The target is a thioredoxin-like protein from Denvervirus.

Target sequence: MKVIVYSRNKCMQCKMMKNFFNGLKIPFQEVNVDEDEVGMNELKMLGFQSVPVTHIVNEEGHHWIKGFAPHKVKDAMKL

Starting nanobody binder, numbered sequentially rather than by an antibody scheme: QVQLQESGGGLVQAGGSLRLSCAASGGTSSILYMGWFRQAPGKEREFVAASHSVIDSTYYADSVRGRFTISRDNAKNTVYLEMNSLKPEDTAVYYCAASEGGGYFGLPRGRYAFWGQGTQVTVSS

Predicted structure:
């Protein structure tokens, strides 16, 4: 299982989402869309217009969760 | 584990065309990007092209833009590289690569966790 958080600078909900993973000691990778044009374009093409977006890769495939949504993230991780 | 198998390499005259295929097998539902790198003798492996598996997004190295086309068949977990207007400097071993996503860039070499064995492309003058 892989967890990626798409974020940007000065984003309160992004910080909240990262704090959620840190509090559970769940490792994640961060893609900062202010620093990563490829990551920015990927989100736009997937239909997301804001951050955070949590991307979960598991045995079922890829899951994209908009906003600060810890319950949806837990469900996708089967916690 | 994801396994990648390239095919379609060979010898072709300058100005000619060649089509490479790469089939992925194993736990392929986790693949986000598939693409191609190449390595000429005495040079470092370089990015050629990549295709996103979920959205219609493709990327090309400047040296191949307009001459090469990447496409994919998600049902077969296969990516194709159509190479046109081939030049002797395109001579290299071409490697298929796949990524699960993550990190800052989905296209750089370090973002690709799975690699094929490579297929030789030789372009004669």
């Amino acid at each position: 299982m892989k967890v990626i958080v798409y974020s940007r600078n000065k984003c309160m909900q992004c910080k909240m989402m990262k704090n959620f993973f840190n509090g559970l000691k769940i490792p994640f990778q961060e893609v900062n869309v202010d620093e990563d044009e490829v990551g920015m374009n990927e989100l736009k093409m997937l239909g997301f217009q804001s951050v955070p977006v949590t991307h979960i890769v598991n045995e079922e495939g890829h899951h994209w969760i908009k906003g600060f949504a810890p319950h949806k993230v837990k469900d996708a991780m089967k916690l | 584990q994801v396994q990648l198998q390239e095919s379609g390499g060979g010898l072709v005259q300058a100005g000619g065309s060649l089509r490479l295929s790469c089939a992925a097998s194993g736990g392929t539902s986790s693949i986000l990007y598939m693409g191609w790198f190449r390595q000429a003798p005495g040079k470092e492996r370089e990015f050629v092209a990549a295709s996103h598996s979920v959205i219609d997004s493709t990327y090309y190295a400047d040296s191949v833009r307009g001459r090469f086309t990447i496409s994919r068949d998600n049902a077969k977990n296969t990516v194709y590289l159509e190479m046109n207007s081939l030049k002797p400097e395109d001579t290299a071993v071409y490697y298929c690569a796949a990524s699960e996503g993550g990190g800052y860039f989905g296209l750089p070499r370090g973002r690709y966790a799975f690699w094929g064995q490579g297929t030789q492309v030789t372009v004669s003058s």

All structures and binding changes here are computed predictions, not measurements.

## Variant 1: CDR3 position 104

Q: After mutating the binder's tyrosine 104 to phenylalanine, how does binding compare with the starting design, our first template?

A: It is predicted to be comparable, so the template stays. Tyr104 only grazes target Asp36, and phenylalanine grazes target Val38 instead. The hydroxyl seems to contribute little at this stage.

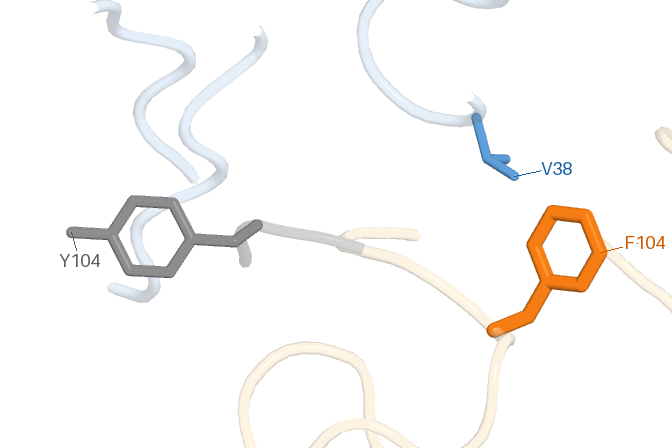
Tyrosine 104 to phenylalanine near target Val38, with the old side chain gray, the new one orange and target residues blue. Throughout, dashed lines are the polar contacts of just the one model drawn; a bond that most other predictions lack is treated as absent in the text.

## Variant 2: CDR3 position 102

Q: If glycine 102 were changed to alanine, would binding suffer?

A: No, predicted binding improves, and this becomes the template. Glycine brushes target Ile4, Gln29 and Val31, whereas alanine packs against Ile4 and makes a backbone hydrogen bond to Gln29. Its methyl group probably fills a small hydrophobic space. Binder Val54 also settles against target His62 and Trp64, while CDR1 gives up hydrogen bonds to target Glu59 and His62.

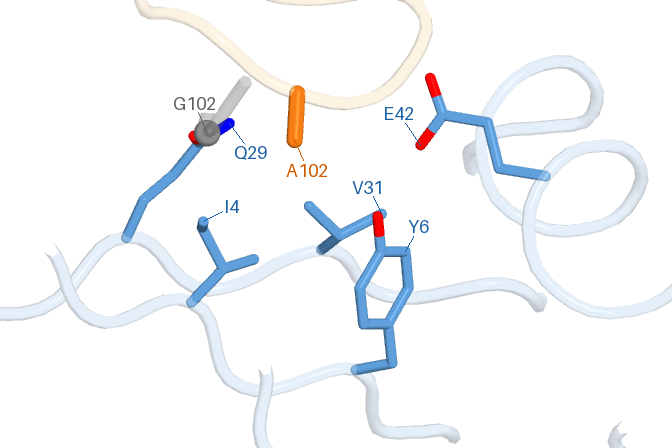
Glycine 102 to alanine, with target Ile4, Gln29 and Val31.

## Variant 3: CDR3 position 103

Q: Is mutating glycine 103 to lysine expected to increase affinity?

A: No, a large decrease is expected. The Gly103 backbone hydrogen-bonds to target Glu42, but with lysine the binder cannot be placed reliably. Although nearby acidic residues might seem to invite a positive charge, this close approach may leave little room for a side chain.

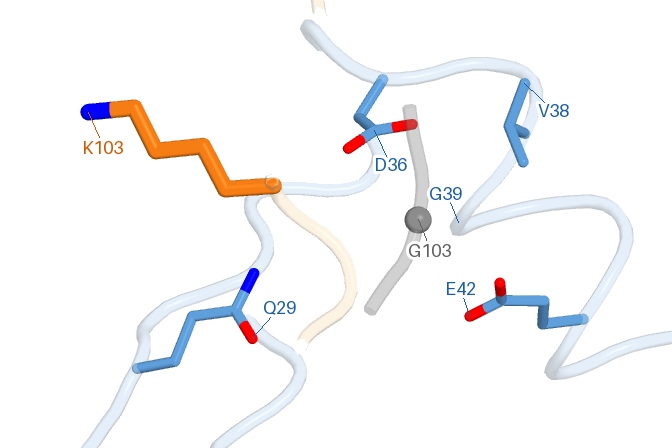
Glycine 103 to lysine, overlaid on the template's pose near target Asp36, Val38 and Glu42.

## Variant 4: positions 29, 32 and 57

Q: Do serine 29 to leucine, leucine 32 to glutamine and serine 57 to glutamate together make a weaker binder?

A: Yes, much weaker in the prediction, with no dependable pose. All three original residues touch the target lightly: Ser29 at Val57 and His62, Leu32 at Lys2, Ile4, His55 and His62, and Ser57 at Asn41 and Met45. This variant alone cannot show which mutation does the damage.

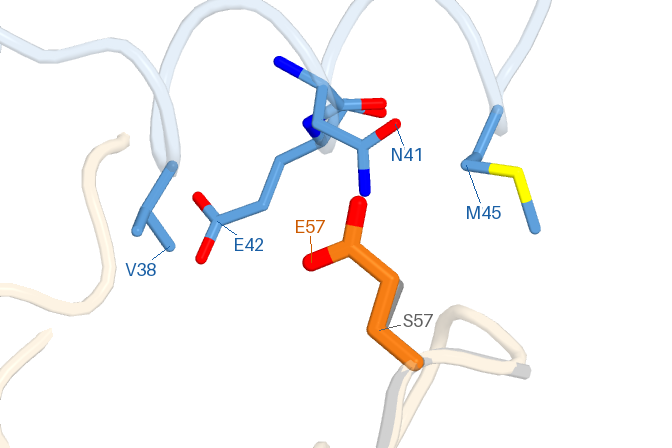
Serine 57 to glutamate, overlaid on the template's pose near target Asn41, Glu42 and Met45.

## Variant 5: CDR1 position 29

Q: Is the interaction likely to be reinforced by serine 29 to leucine alone?

A: Yes, the prediction is far stronger, and this becomes the template. Where serine skims target Val57 and His62, leucine packs against target Glu59, plausibly because its longer nonpolar side chain covers more of that loop. Binder Tyr59 also gains a hydrogen bond to target Asn41. The previous loss therefore probably involves the mutation at 32, the one at 57, or both.

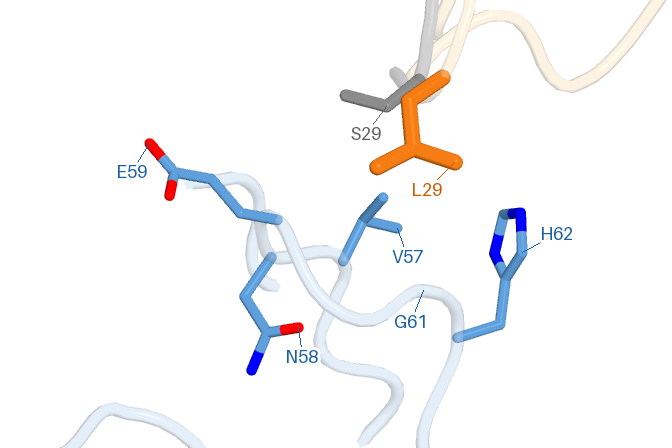
Serine 29 to leucine, with target Val57, Glu59, Gly61 and His62.

## Variant 6: CDR3 position 102

Q: With alanine 102 returned to glycine, how does the binder compare with the template?

A: It is predicted to bind far worse. The packing against target Ile4 and the hydrogen bond to target Gln29 fade to light touches. CDR1 regains contacts with target His62, but binder Leu29, Val54 and Gly103 lose theirs with target Glu59, His62 and Glu42, respectively. One methyl group appears to help seat all three loops, so alanine stays.

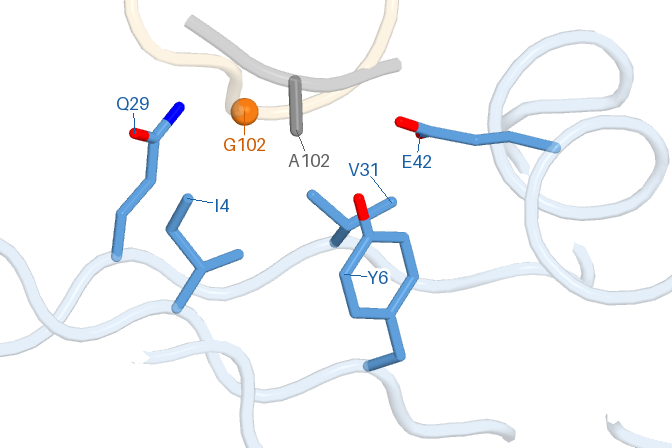
Alanine 102 to glycine, with target Ile4, Gln29 and Val31.

## Variant 7: CDR3 position 100

Q: Would binding suffer if glutamate 100 became tryptophan?

A: Yes, predicted binding suffers greatly. Glu100 lies against target Lys2 and hydrogen-bonds to it through the backbone. Tryptophan packs against Lys2 and Ile4, but that bond disappears, as does the contact of binder Leu29 with target Glu59. An acidic residue may suit the neighboring lysine better than a bulky ring does.

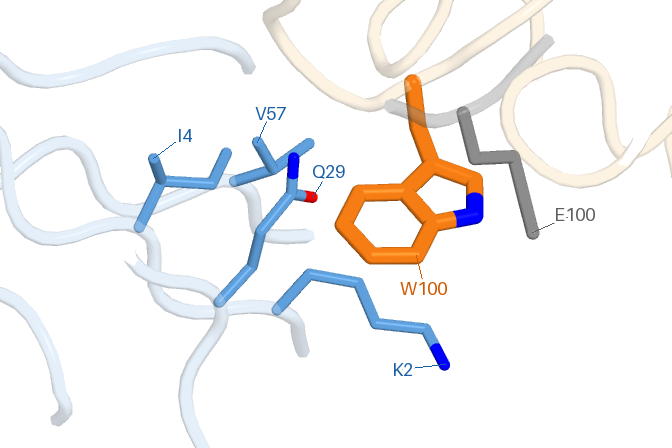
Glutamate 100 to tryptophan, with target Lys2 and Ile4.

## Variant 8: CDR1 position 32

Q: Should we expect leucine 32 to phenylalanine to raise affinity?

A: No, a large drop is expected. Leucine rests against target His55, and phenylalanine keeps that contact while reaching target Ile4. However, binder Leu29 loses its packing against target Glu59. The larger ring may displace CDR1, costing more than the extra contact gives.

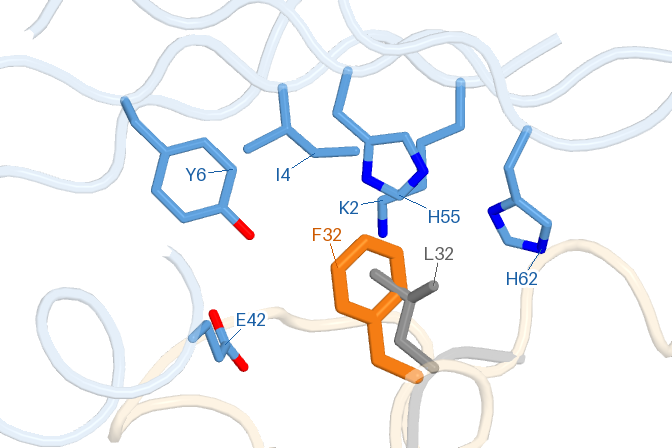
Leucine 32 to phenylalanine, with target Ile4, His55 and His62.

## Variant 9: CDR1 position 33

Q: Could you tell me whether tyrosine 33 to glycine weakens the binder?

A: Yes, the modelled binder is far weaker and has no well-defined pose. Tyr33 both packs against target Glu42 and hydrogen-bonds to it. Glycine has neither ring nor hydroxyl, so it likely removes an anchor on this helix.

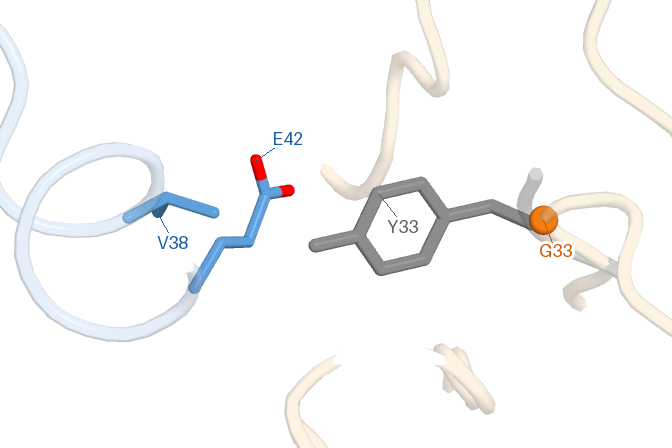
Tyrosine 33 to glycine, overlaid on the template's pose near target Val38 and Glu42.

## Variant 10: CDR3 position 107

Q: Is leucine 107 to isoleucine likely to strengthen the interaction?

A: No, it is predicted to weaken it. Neither residue makes a consistent contact with the target, so the contacts do not explain the loss.

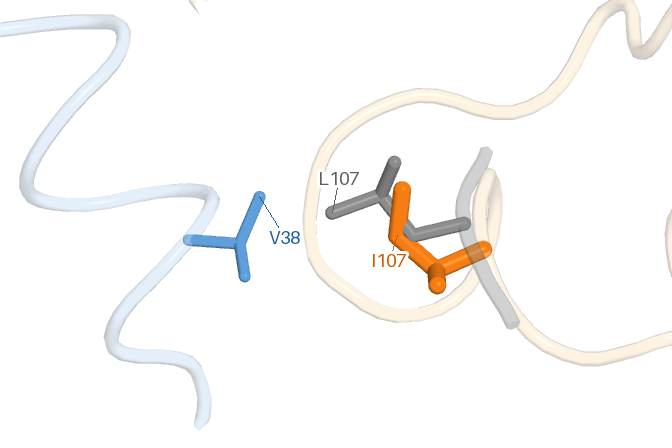
Leucine 107 to isoleucine, with target Val38.

## Variant 11: CDR3 position 103

Q: Following glycine 103 to arginine, how does binding compare with the template's?

A: It is computed to be far worse. Arginine forms a salt bridge with target Asp36 and packs against Val38, but the backbone hydrogen bond to target Glu42 is gone and the pose shifts. CDR1 picks up contacts with target Glu60 and His62, while binder Leu29, Val54 and Ser57 lose theirs with target Glu59, His62 and Asn41, respectively. As with lysine, a long side chain seems incompatible with the template's fit.

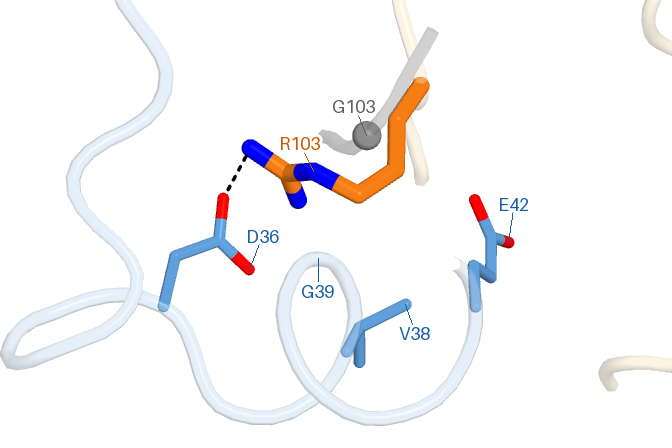
Glycine 103 to arginine near target Asp36, Val38 and Glu42, with the old binder overlaid on the new pose.

## Variant 12: CDR3 position 101

Q: If glycine 101 were replaced by lysine, would binding suffer?

A: Yes, severely in the prediction, and the pose becomes uncertain. Gly101 only brushes target Lys2 and Gln29. Lysine may crowd this spot, bring like charges together, or disturb a loop shape that relies on glycine.

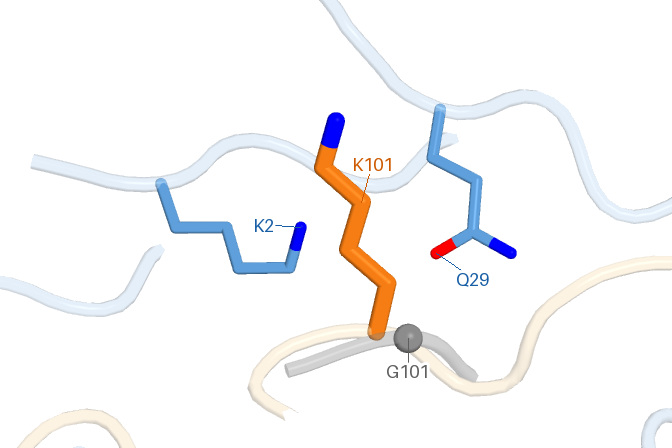
Glycine 101 to lysine, overlaid on the template's pose near target Lys2 and Gln29.

## Variant 13: CDR2 position 52

Q: Is an increase in affinity expected from histidine 52 to lysine?

A: No, a steep decrease is expected, and no reliable pose emerges. His52 packs against target Glu42. Lysine could in principle pair with that carboxylate, so the result suggests that the compact ring matters more here than opposite charge.

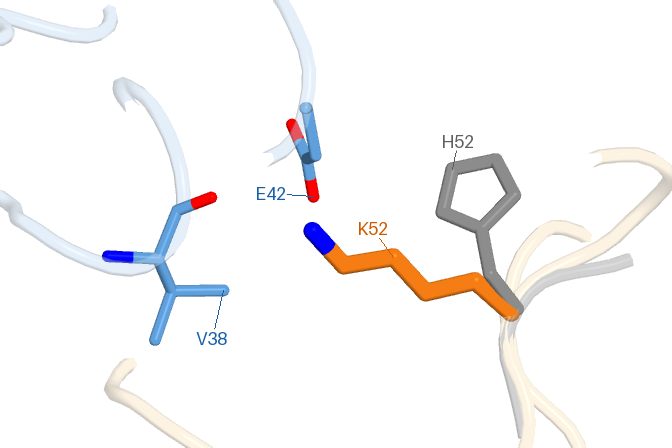
Histidine 52 to lysine, overlaid on the template's pose near target Val38 and Glu42.

## Variant 14: positions 33, 59 and 101

Q: I wonder whether tyrosine 33 to phenylalanine, tyrosine 59 to valine and glycine 101 to leucine together make a weaker binder?

A: Yes, a far weaker one is predicted, without a trustworthy pose. The mutations remove the Tyr33 hydroxyl, which can bond to target Glu42, and the Tyr59 side chain, which meets target Val38 and Asn41. They also add bulk beside target Lys2 and Gln29. Any of these could contribute.

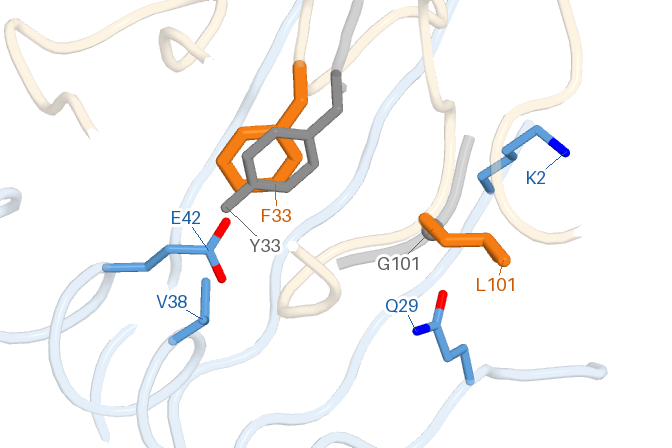
Tyrosine 33 to phenylalanine and glycine 101 to leucine, with target Lys2, Gln29, Val38 and Glu42.

## Variant 15: CDR1 position 33

Q: Is tyrosine 33 to lysine likely to reinforce the interaction?

A: No, it is predicted to undermine it badly, leaving the binder's placement unresolved. A flexible, positive side chain apparently cannot replace tyrosine's packing and hydrogen bond at target Glu42. Taken with the glycine result, this points to a need for tyrosine's particular shape and chemistry.

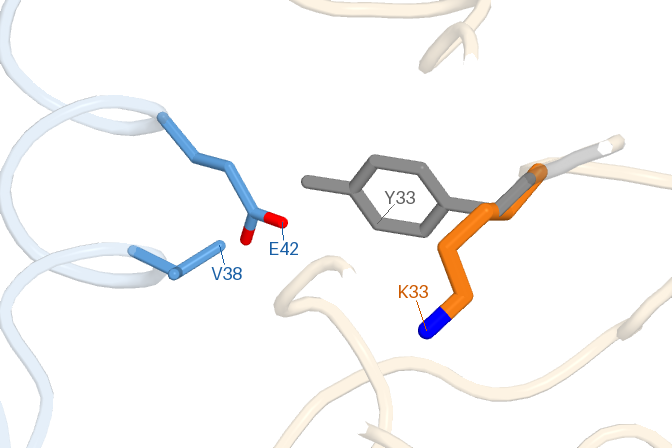
Tyrosine 33 to lysine, overlaid on the template's pose near target Val38 and Glu42.

## Variant 16: CDR3 position 102

Q: After alanine 102 to glutamate, how does the binder compare with the template?

A: Its modelled binding is far worse, with no settled pose. Alanine fits against target Ile4 while its backbone bonds to target Gln29. Glutamate probably brings too much length and charge to a small hydrophobic site that glycine underfills.

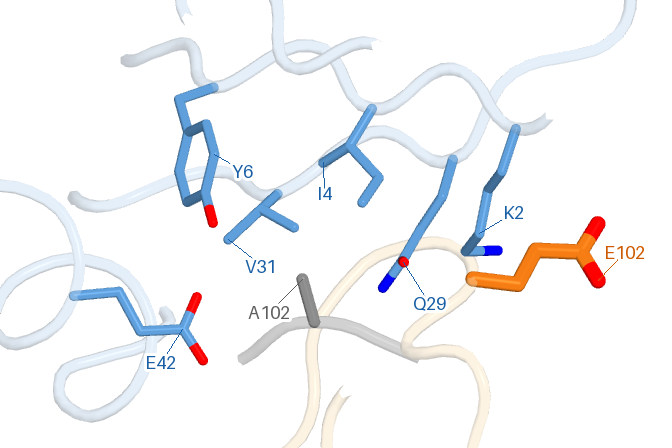
Alanine 102 to glutamate, overlaid on the template's pose near target Ile4, Tyr6, Gln29 and Val31.

## Variant 17: CDR3 position 104

Q: Would changing tyrosine 104 to arginine hurt binding?

A: Yes, predicted binding falls sharply. In this template, Tyr104 packs against target Val38 and makes a backbone hydrogen bond to target Asp36. Arginine only grazes Asp36, despite its complementary charge. Since phenylalanine was tolerated in the starting design, the aromatic ring is probably what counts.

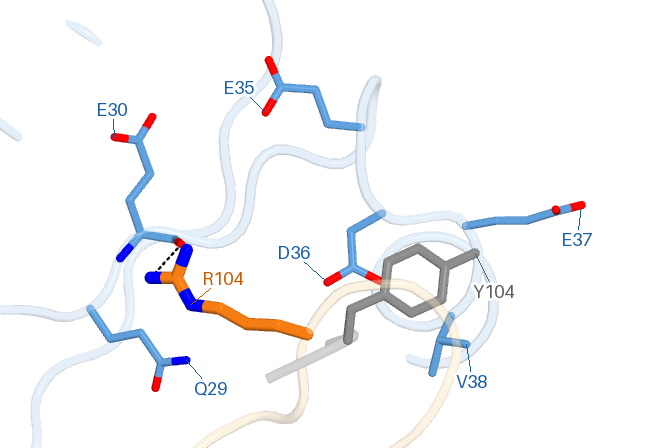
Tyrosine 104 to arginine, with target Glu35, Asp36, Glu37 and Val38.

## Variant 18: CDR2 positions 54, 55 and 57

Q: Are valine 54 to leucine, isoleucine 55 to valine and serine 57 to alanine together expected to increase affinity?

A: Yes, an increase is expected, and all three enter the template. Leu54 packs against target His62 and Trp64, as valine did. Val55 keeps target Met45 and Leu46 but lets go of Glu42. Ala57 loses serine's hydrogen bond to target Asn41 and only brushes Asn41 and Met45. The loop may fit this largely hydrophobic patch better, but the contacts do not explain the gain, and no single mutation can be credited.

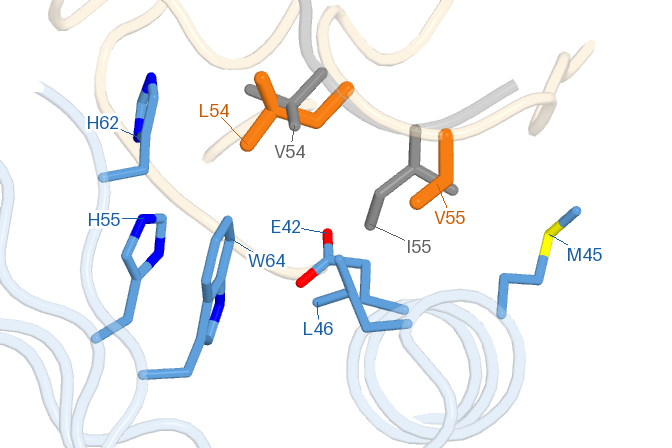
Isoleucine 55 to valine and valine 54 to leucine, with target Met45, Leu46, His62 and Trp64.

## Variant 19: CDR3 positions 101, 104 and 111

Q: Do glycine 101 to leucine, tyrosine 104 to threonine and arginine 111 to glycine together weaken the binder?

A: Yes, it is predicted to be much weaker. Leu101 merely skims target Lys2 and Ile4, where glycine skimmed Lys2 and Gln29. Thr104 packs against target Val38 and Asn41 but loses tyrosine's packing and backbone bond at Asp36. Position 111 has no lasting target contact either way, and binder Leu107 slips off target Val38. Losing the ring at 104 may matter, though the effects cannot be separated.

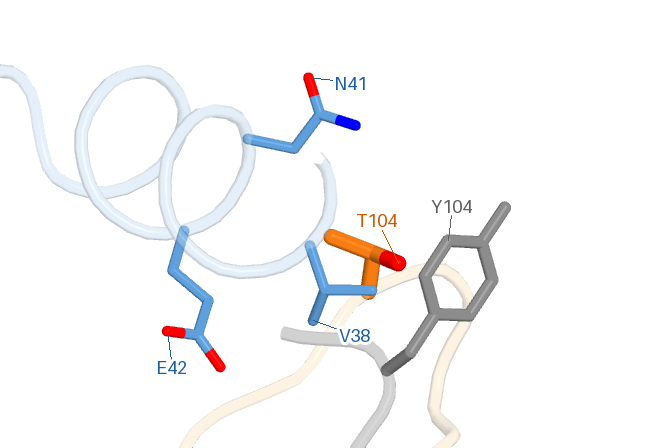
Tyrosine 104 to threonine near target Val38, Asn41 and Glu42, with the old binder overlaid on the new pose.

## The final design

The best design is variant 18, predicted to bind far better than the start, with a confidently modelled interface. It carries serine 29 to leucine, valine 54 to leucine, isoleucine 55 to valine, serine 57 to alanine and glycine 102 to alanine.

Final sequence: QVQLQESGGGLVQAGGSLRLSCAASGGTLSILYMGWFRQAPGKEREFVAASHSLVDATYYADSVRGRFTISRDNAKNTVYLEMNSLKPEDTAVYYCAASEGAGYFGLPRGRYAFWGQGTQVTVSS

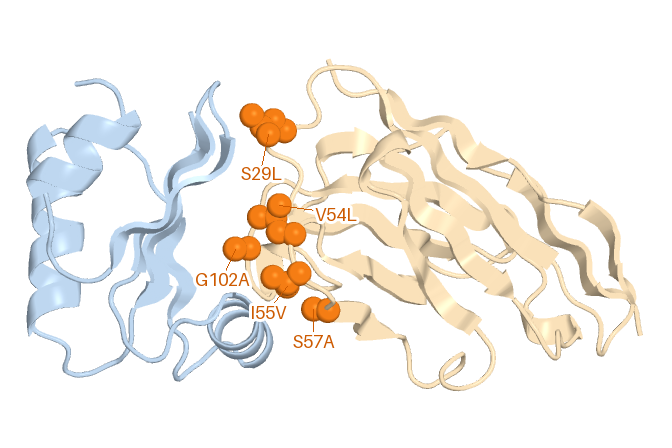
The final complex, with the target pale blue, the binder pale orange and side chains that differ from the start as orange spheres.

## What this target wants

The predictions favor a close fit around target Glu42, held by binder Tyr33, His52 and the backbone of Gly103. Beside it, they favor an aromatic residue at binder position 104, against target Asp36 and Val38. Binder Tyr59 and Leu107 also cover Val38, and Phe105 rests on target Gln29.

The clearest predicted gains come from modest nonpolar additions: alanine at binder position 102, against target Ile4, and leucine at 29, against target Val57, Glu59 and Gly61. In CDR2, Leu54, Val55 and Ala57 are favored as a set, with the first two covering target His62, Trp64, Met45 and Leu46.

The predictions argue against bulky rings at binder positions 32 and 100, long side chains at 101 to 103, and isoleucine at 107. They also discourage chasing the target's acidic residues with positive charge, since lysine or arginine at 33, 52, 103 or 104 sharply lowers predicted binding.